Editing a nanobody against UPF0122 protein CJ205_06865

The nanobody in this study covers a mostly helical surface of its target, UPF0122 protein CJ205_06865 from Dolosicoccus paucivorans. One part of that surface, from the early stretch of the target chain, presents leucine, methionine and valine among polar neighbors. The other, near the C terminus, carries several acidic side chains. All structures and binding outcomes described here come from computation, and none has been measured.

Target sequence: MKDSEVASVSLEKMVRLNQLYSFYASLLTDRQREIFRMYYAEDFSLGEIAETIGISRQGVRDSLKRSEEALEHYETHLQLSKRRSRRQMILSDMEDLITDDSPLYPLIKQLHQMDVE

Starting nanobody sequence: QVQLVESGGGLVQTGDSLRLSCAASGRTSGISLMGWFRQAPGKERELVAAILWESNQPYYADFAKGRFTISRDNAKNMLYLRMSSLKPEDTAVYYCAAAPPGDYLNTLDGFNYWGQGTQVTVSS

Predicted starting complex, target first:
């Protein structure tokens, strides 16, 4: 029997990796991006990716592992995801201090929107 | 403060479909993740599906894949769960939940806003 280790991804890991991917995707190879998207964004199984790409299931897993390591490596040095998270928390705290008709409210919303773009 | 109100639960038969809705109101610009959880009597609450608010990317628990679809209408601040091919083991109270921005190392525990729940009962 193939263990759950082959197919199991937690919500926390998926959220983390998608956040890093949104910042650093252009620093991955074309093949890495293709496999990453199929697995994390399109919810393909390792087997489905292997069939589509024409490599073994272990080759898909190895590509995903290398991509995950690369994304974490970039974040270690650049911290774009961490900085965005901290900024969003600060903006949320600021919203809690004001009313909806405050002239600060539209400015806070603009700052939120900058992090989405 | 974010308020969540679920609707759409009810009694259905095995094989039926049902669509749950969740209306979000209040300071919703601070929401980063929304999801549906369920809790059957005597069991732990479990994730059904989640969606990253800005990217609209879904996540499904294994039991939900292929049968349930999470979606949202950002303009209306609505979250939906379409459930098909329902089984008696899907019987539970279903909760809408939302998480503010934050540290995603423990994302499931970061859901700070909860609705009151809507009962779904699937008879055999």
């Amino acid at each position: 029997m193939k263990d759950s280790e082959v197919a199991s991804v937690s919500l926390e890991k998926m959220v983390r990796l998608n956040q890093l991917y949104s910042f650093y995707a252009s620093l991955l190879t074309d093949r890495q991006r293709e496999i990453f998207r199929m697995y994390y964004a399109e919810d393909f199984s390792l087997g489905e990716i292997a069939e589509t790409i024409g490599i073994s299931r272990q080759g898909v897993r190895d590509s995903l592992k290398r991509s995950e390591e690369a994304l974490e490596h970039y974040e270690t040095h650049l911290q774009l995801s961490k900085r965005r998270s901290r900024r969003q928390m600060i903006l949320s705290d600021m919203e809690d201090l004001i009313t909806d008709d405050s002239p600060l409210y539209p400015l806070i919303k603009q700052l939120h929107q900058m992090d989405v773009e | 403060q974010v308020q969540l109100v679920e609707s759409g639960g009810g009694l259905v038969q095995t094989g039926d479909s049902l669509r749950l809705s969740c209306a979000a109101s209040g300071r919703t610009s601070g929401i980063s993740l929304m999801g549906w959880f369920r809790q059957a009597p005597g069991k732990e609450r479990e994730l059904v599906a989640a969606i990253l608010w800005e990217s609209n990317q879904p996540y499904y628990a294994d039991f939900a894949k292929g049968r349930f679809t999470i979606s949202r209408d950002n303009a209306k601040n609505m979250l939906y769960l379409r459930m098909s091919s329902l089984k008696p083991e899907d019987t539970a109270v279903y909760y809408c939940a939302a998480a503010p921005p934050g540290d995603y190392l423990n994302t499931l525990d970061g859901f700070n806003y909860w609705g009151q729940g809507t009962q779904v009962t699937v008879s055999s």

Residues are numbered sequentially along each chain, without an antibody numbering scheme. Every edit is made in the binder, and each variant is built from and compared with the template, the best design so far.

Variant 1. Tyr59 to Thr in CDR2 is combined with Pro101 to Asp in CDR3. Tyr59 lies against target Ser10, Leu11 and Met14 and hydrogen-bonds to the backbone of target Val9, while Pro101 rests on target Gln88. The variant is predicted to associate with the target far less readily than the template, and is discarded. It cannot be placed reliably on the target, so its contacts are unknown. Threonine is probably too short to cover what the ring covers, although either edit could be responsible.

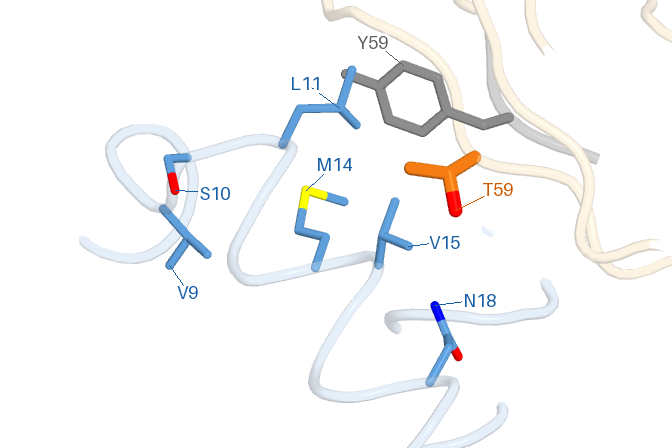
Tyr59 to Thr beside target Val9, Ser10, Leu11 and Met14, with the old side chain in gray, the new one in orange and target residues in blue. Throughout, dashed lines are the polar contacts of just the one model drawn; the text goes by what most predictions agree on, which may be fewer bonds.

Variant 2. Asn106 to Arg and Phe111 to Val alter two CDR3 residues that only graze target Glu12 and Leu11, respectively. The model suggests that these edits leave affinity lower than before, and the template stands. No dependable bound arrangement emerges, and such marginal contacts do little to explain the loss. Phe111 may help support the shape of the loop.

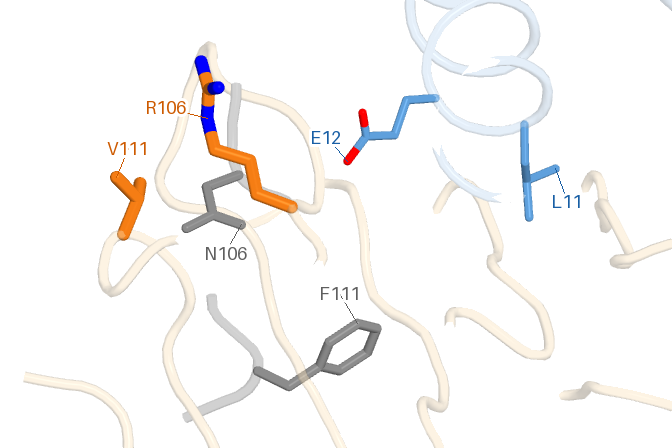
Asn106 to Arg and Phe111 to Val, with target Leu11 and Glu12.

Variant 3. Tyr59 to Glu replaces the ring on target Ser10, Leu11 and Met14, and Leu105 to Met changes a CDR3 residue that brushes target Glu12. This variant shows greatly reduced predicted binding and is set aside. Its position on the target is uncertain. A carboxylate is costly to remove from water and would plausibly suit the nonpolar patch poorly, though this pair does not separate the two edits.

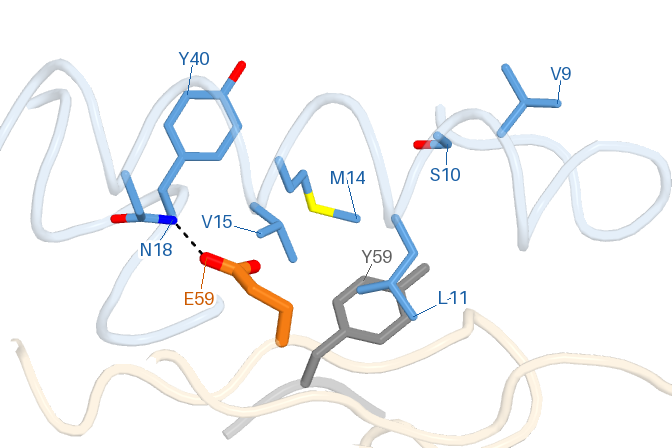
Tyr59 to Glu, with target Val9, Ser10, Leu11 and Met14.

Variant 4. Ala50 to Phe enlarges a CDR2 residue touching target Leu11, and Gly102 to Asp adds a side chain where CDR3 skims target Ser85 and Met89. Modeling suggests that the binder loses much of its affinity, so neither edit is kept. There is no trustworthy complex to inspect. Phenylalanine may crowd a space sized for a methyl group, or the loop may need the flexibility of glycine.

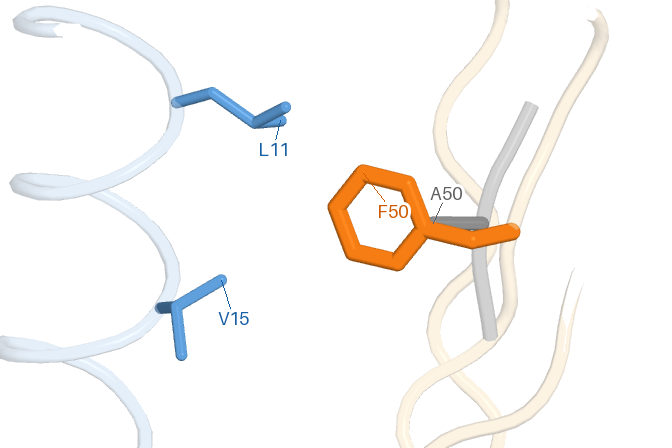
Ala50 to Phe, with target Leu11 and Val15.

Variant 5. Pro100 to Arg changes a CDR3 residue that has no consistent contact with the target. If the binder takes on this edit, its engagement is expected to be enhanced, and the variant becomes the template. Arg100 lies against target Ser92 and forms a salt bridge with target Asp96. The gain belongs to this single edit, probably because a long, positive side chain reaches an acidic surface that proline leaves unused.

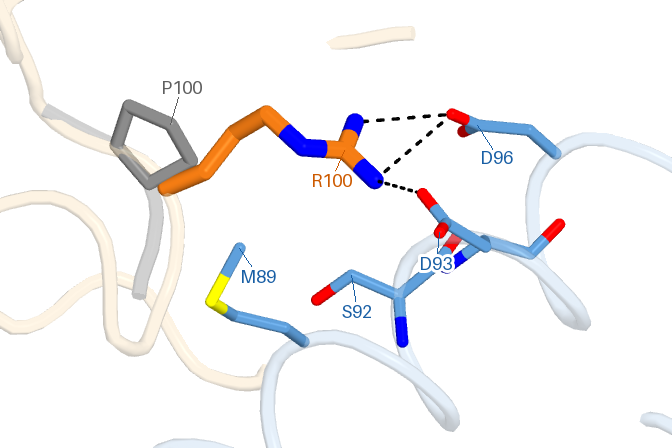
Pro100 to Arg, with target Met89, Ser92, Asp93 and Asp96.

Variant 6. Arg27 to Tyr in CDR1 accompanies Tyr59 to Ile. Arg27 hydrogen-bonds to the backbone of target Glu95 and Ile98 and pairs with target Asp100, while Tyr59 still covers the patch around target Leu11. The variant is predicted to associate far less readily than the template and is dropped. Its binding geometry is unresolved. Tyrosine lacks the charge of arginine and isoleucine lacks a flat ring, so two separate attachment points may be weakened together.

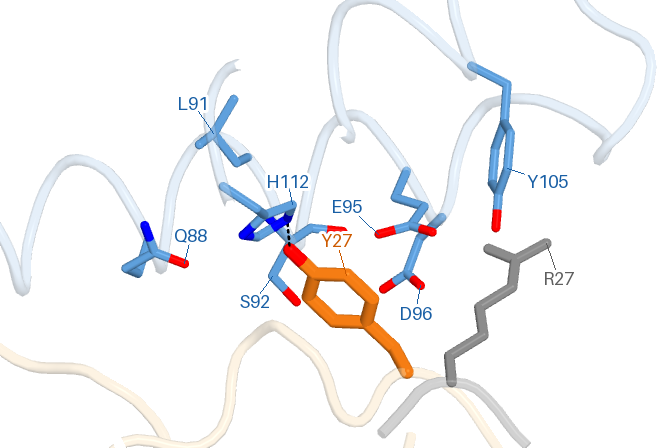
Arg27 to Tyr, with target Ser92, Glu95, Asp96 and Tyr105.

Variant 7. Tyr104 to Arg and Thr107 to Phe both fall in CDR3. Tyr104 contacts target Val15 and Gln19, hydrogen-bonding to the latter, and Thr107 sits against target Glu12. The model suggests that the pair leaves affinity lower than before, so the template is retained. Phe107 touches target Glu12 and Val15, but Arg104 finds no lasting partner. The new ring apparently fails to make up for the lost tyrosine contacts, though its own effect is unknown.

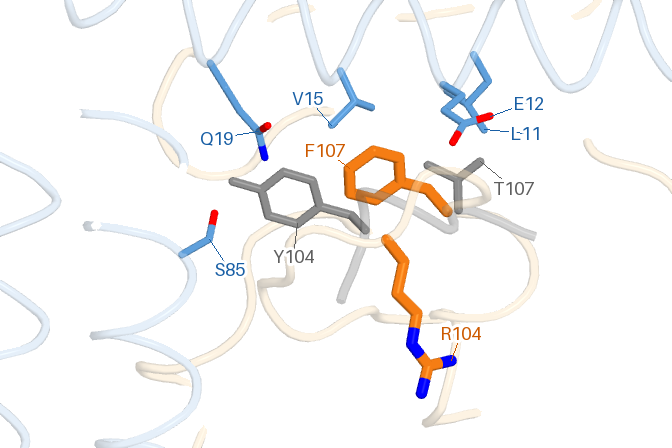
Tyr104 to Arg and Thr107 to Phe, with target Glu12, Val15 and Gln19.

Variant 8. Leu33 to Ile reshapes a CDR1 side chain resting on target Val15, and Tyr59 to Asn removes the ring from target Ser10, Leu11 and Met14. The variant shows sharply reduced computed binding and is not carried forward. The model finds no convincing placement for it. Asparagine can form hydrogen bonds but, like threonine, glutamate and isoleucine, offers no aromatic face, which may be the shared problem. The edit at position 33 could also contribute.

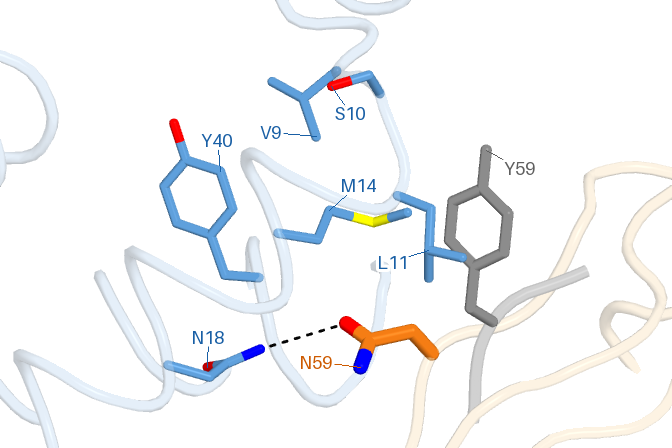
Tyr59 to Asn, with target Val9, Ser10, Leu11 and Met14.

Variant 9. Arg100 to Tyr is paired with Gly102 to Asn. Arg100 engages target Ser92 and Asp96, whereas Gly102 lightly meets target Ser85 and Met89. Modeling suggests a large loss of affinity, and the template stays. Tyr100 makes no persistent contact, and Asn102 remains as peripheral as the glycine. The binder also shifts, and its Arg27 loses both the backbone hydrogen bonds and the salt bridge. Removing the positive charge, restricting the loop, or both may thus unsettle a second loop.

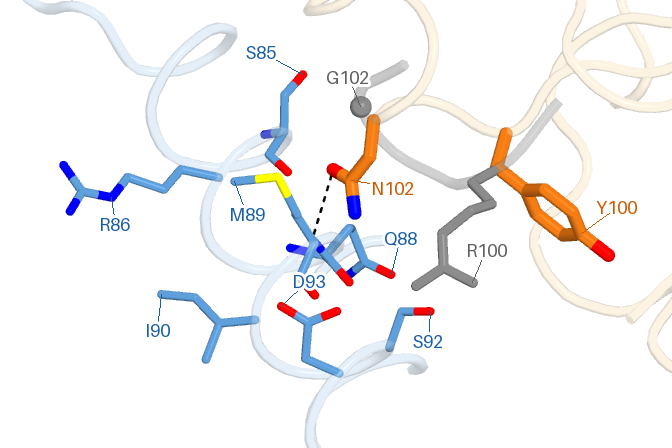
Arg100 to Tyr and Gly102 to Asn, with target Ser85, Met89, Ser92 and Asp93.

Variant 10. Ser29 to Phe in CDR1 comes with Gln57 to Val in CDR2. In the template, Ser29 has only glancing contact with target Glu95, Lys109 and His112. Gln57 lies on target Met14 and Tyr40 and hydrogen-bonds to target Asn18 and the Tyr40 backbone. With these edits, engagement is expected to be enhanced, and both enter the template. Phe29 nestles among target Glu95, Tyr105, Ile108, Lys109 and His112, and its backbone hydrogen-bonds to that histidine. Val57 touches target Ala41, and binder Arg27 gains a salt bridge to target Glu95. The broad packing of Phe29 may outweigh the lost glutamine bonds, but neither edit is tested alone.

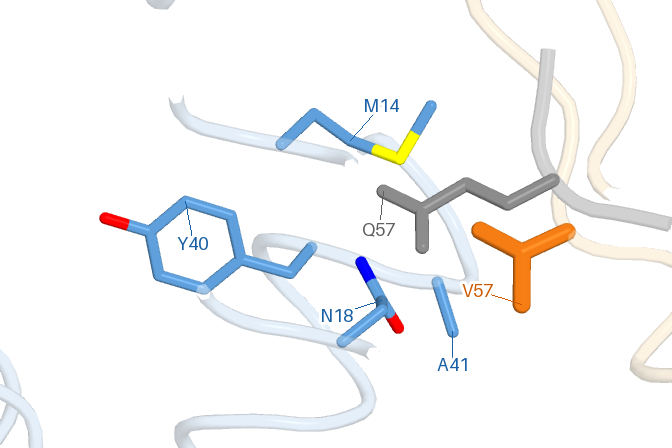
Gln57 to Val, with target Met14, Asn18, Tyr40 and Ala41.

Variant 11. Phe29 to Asp removes the ring from the site around target Tyr105 and His112, and Val57 to Phe enlarges the residue on target Ala41. The variant is predicted to associate more readily than the template and replaces it. Phe57 packs against target Asn18, Tyr21, Phe36, Tyr40 and Ala41, and the binder backbone at positions 56 and 57 hydrogen-bonds to Asn18. Asp29 forms a salt bridge with target Lys109 and touches target His112, but lies near the like charge of target Glu95. Binder Glu54 leaves target Val116 for Ser22 and a salt bridge with Arg84. Meanwhile, binder Arg27 loses its salt bridge to target Glu95, and binder Ala50 its contact with target Leu11. Filling an aromatic site at position 57 is a plausible source of the gain, and whether Asp29 helps remains open.

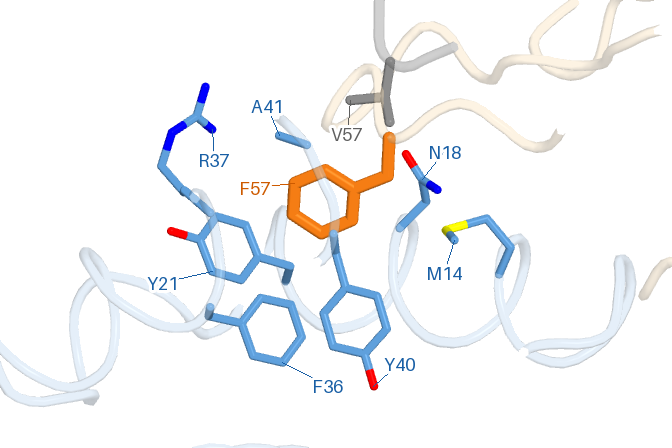
Val57 to Phe, with target Asn18, Tyr21, Phe36, Tyr40 and Ala41.

Variant 12. Asp29 to Glu lengthens the partner of target Lys109, and Leu52 to Phe enlarges a CDR2 residue lying on target Val15 and Asn18. The model suggests that affinity ends up far lower than before, and both edits are rejected. Glu29 still touches Lys109 but loses the salt bridge and remains near target Glu95. Phe52 adds contact with target Met14, and binder Ser55 gains a hydrogen bond to target Asn18. However, binder Arg27, Leu33 and Asn56 lose their links to target Ile98, Val15 and Asn18, respectively. The added bulk at either position may disturb the surrounding fit.

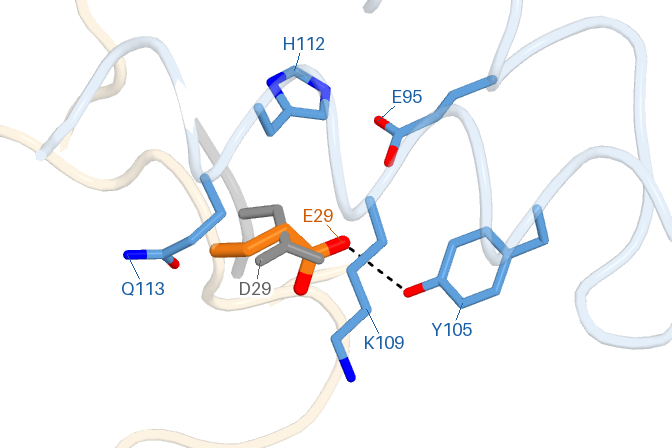
Asp29 to Glu, with target Glu95, Tyr105, Lys109 and His112.

Variant 13. Leu52 to Met alone replaces the branched side chain on target Val15 and Asn18 with an unbranched one. The variant shows much weaker predicted binding, so leucine stays. Met52 touches the same residues, but its neighbors rearrange. Binder Glu54 gives up target Ser22 and Arg84 for Val116, and a hydrogen bond to target Asn18 passes from binder Asn56 to Ser55. That exchange also occurs in the Phe52 variant, suggesting that the shape of leucine helps seat CDR2.

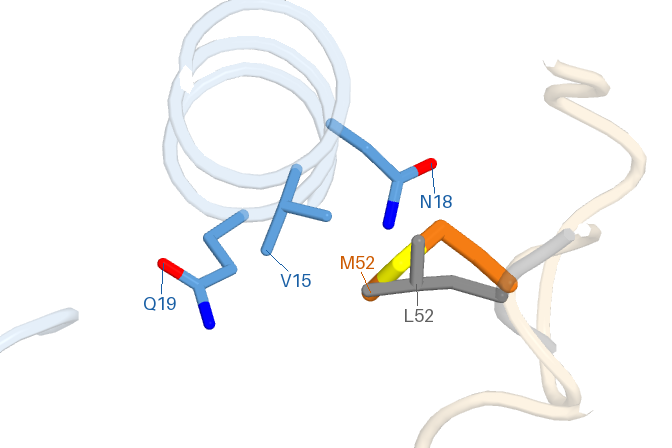
Leu52 to Met, with target Val15, Asn18 and Gln19.

Variant 14. Arg27 to Tyr is now made by itself. The arginine bonds to the backbone of target Glu95 and Ile98, pairs with target Asp100, and lies along target Glu95 and Tyr105. Modeling suggests that the binder loses a great deal of affinity, and the edit is discarded. Tyr27 packs against target Glu95, Tyr105 and Lys109 but makes none of those polar bonds. In CDR2, backbone bonds to target Asn18 and a contact with target Ser22 also disappear. Packing apparently cannot replace the charge and hydrogen-bond donors of the guanidinium group.

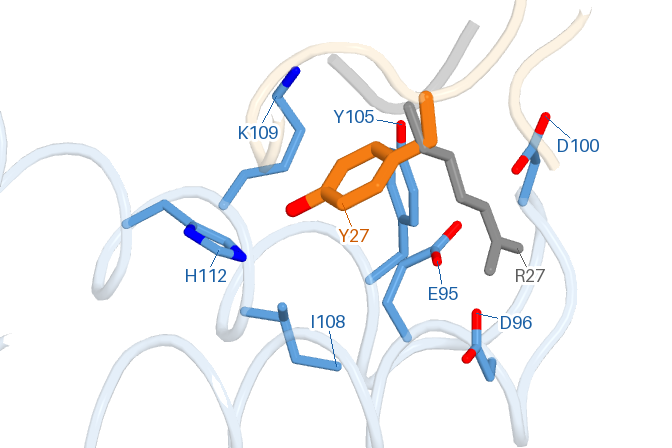
Arg27 to Tyr, with target Glu95, Asp100, Tyr105 and Lys109.

Variant 15. Tyr59 to Glu, with no other edit, replaces the ring on target Ser10, Leu11 and Met14. If the binder takes on this edit, its engagement is expected to be severely impaired, so tyrosine is kept. No reliable complex results. Because Tyr59 no longer hydrogen-bonds to target Val9 in this template, the likely cause is lost ring packing, a charge beside nonpolar residues, or both.

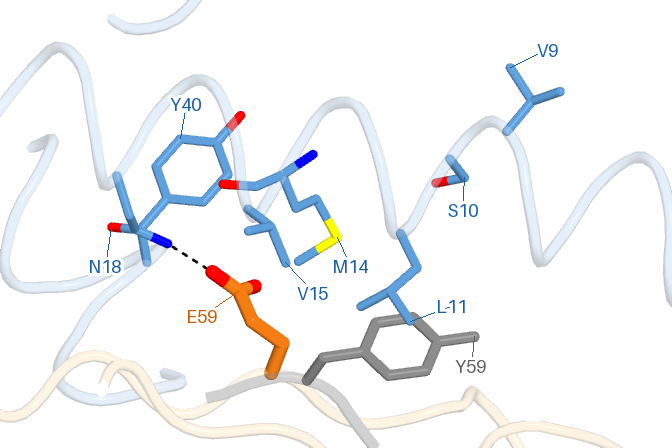
Tyr59 to Glu, with target Ser10, Leu11, Met14 and Val15.

The best design overall is variant 11, which differs from the start by Ser29 to Asp, Gln57 to Phe and Pro100 to Arg. It is predicted to bind far better than the starting nanobody, and its interface is modeled with moderate confidence.

Final nanobody sequence: QVQLVESGGGLVQTGDSLRLSCAASGRTDGISLMGWFRQAPGKERELVAAILWESNFPYYADFAKGRFTISRDNAKNMLYLRMSSLKPEDTAVYYCAAARPGDYLNTLDGFNYWGQGTQVTVSS

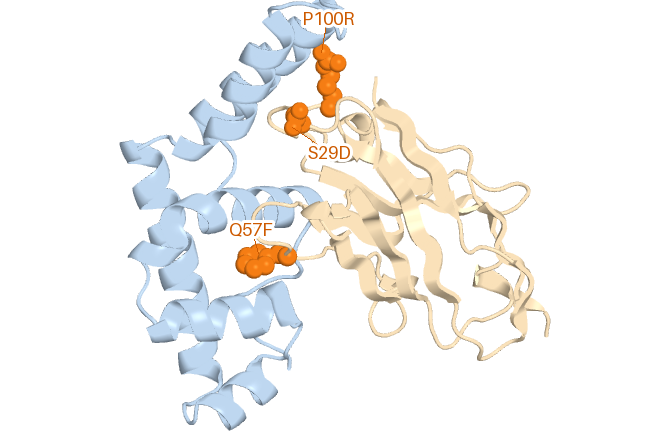
The final complex, with the target in pale blue, the binder in pale orange and the changed side chains Asp29, Phe57 and Arg100 as orange spheres.

Against the acidic stretch of the target from Asp93 to Asp100, the predictions favor arginine at binder positions 27 and 100, each supported by a single-edit variant. On the more nonpolar surface, they favor binder Tyr59 over target Leu11 and Met14, and binder Leu52 against target Val15 and Asn18. Paired edits give less direct support to binder Phe57 among target Tyr21, Phe36 and Tyr40, and to binder Tyr104 on target Val15. Binder position 29 is less settled, since both phenylalanine and aspartate appear in variants with predicted gains.

The predictions disfavor replacing either arginine with tyrosine, removing the ring at position 59, or exchanging Leu52 even for a similarly hydrophobic residue. More tentatively, they favor keeping binder positions 50 and 102 small.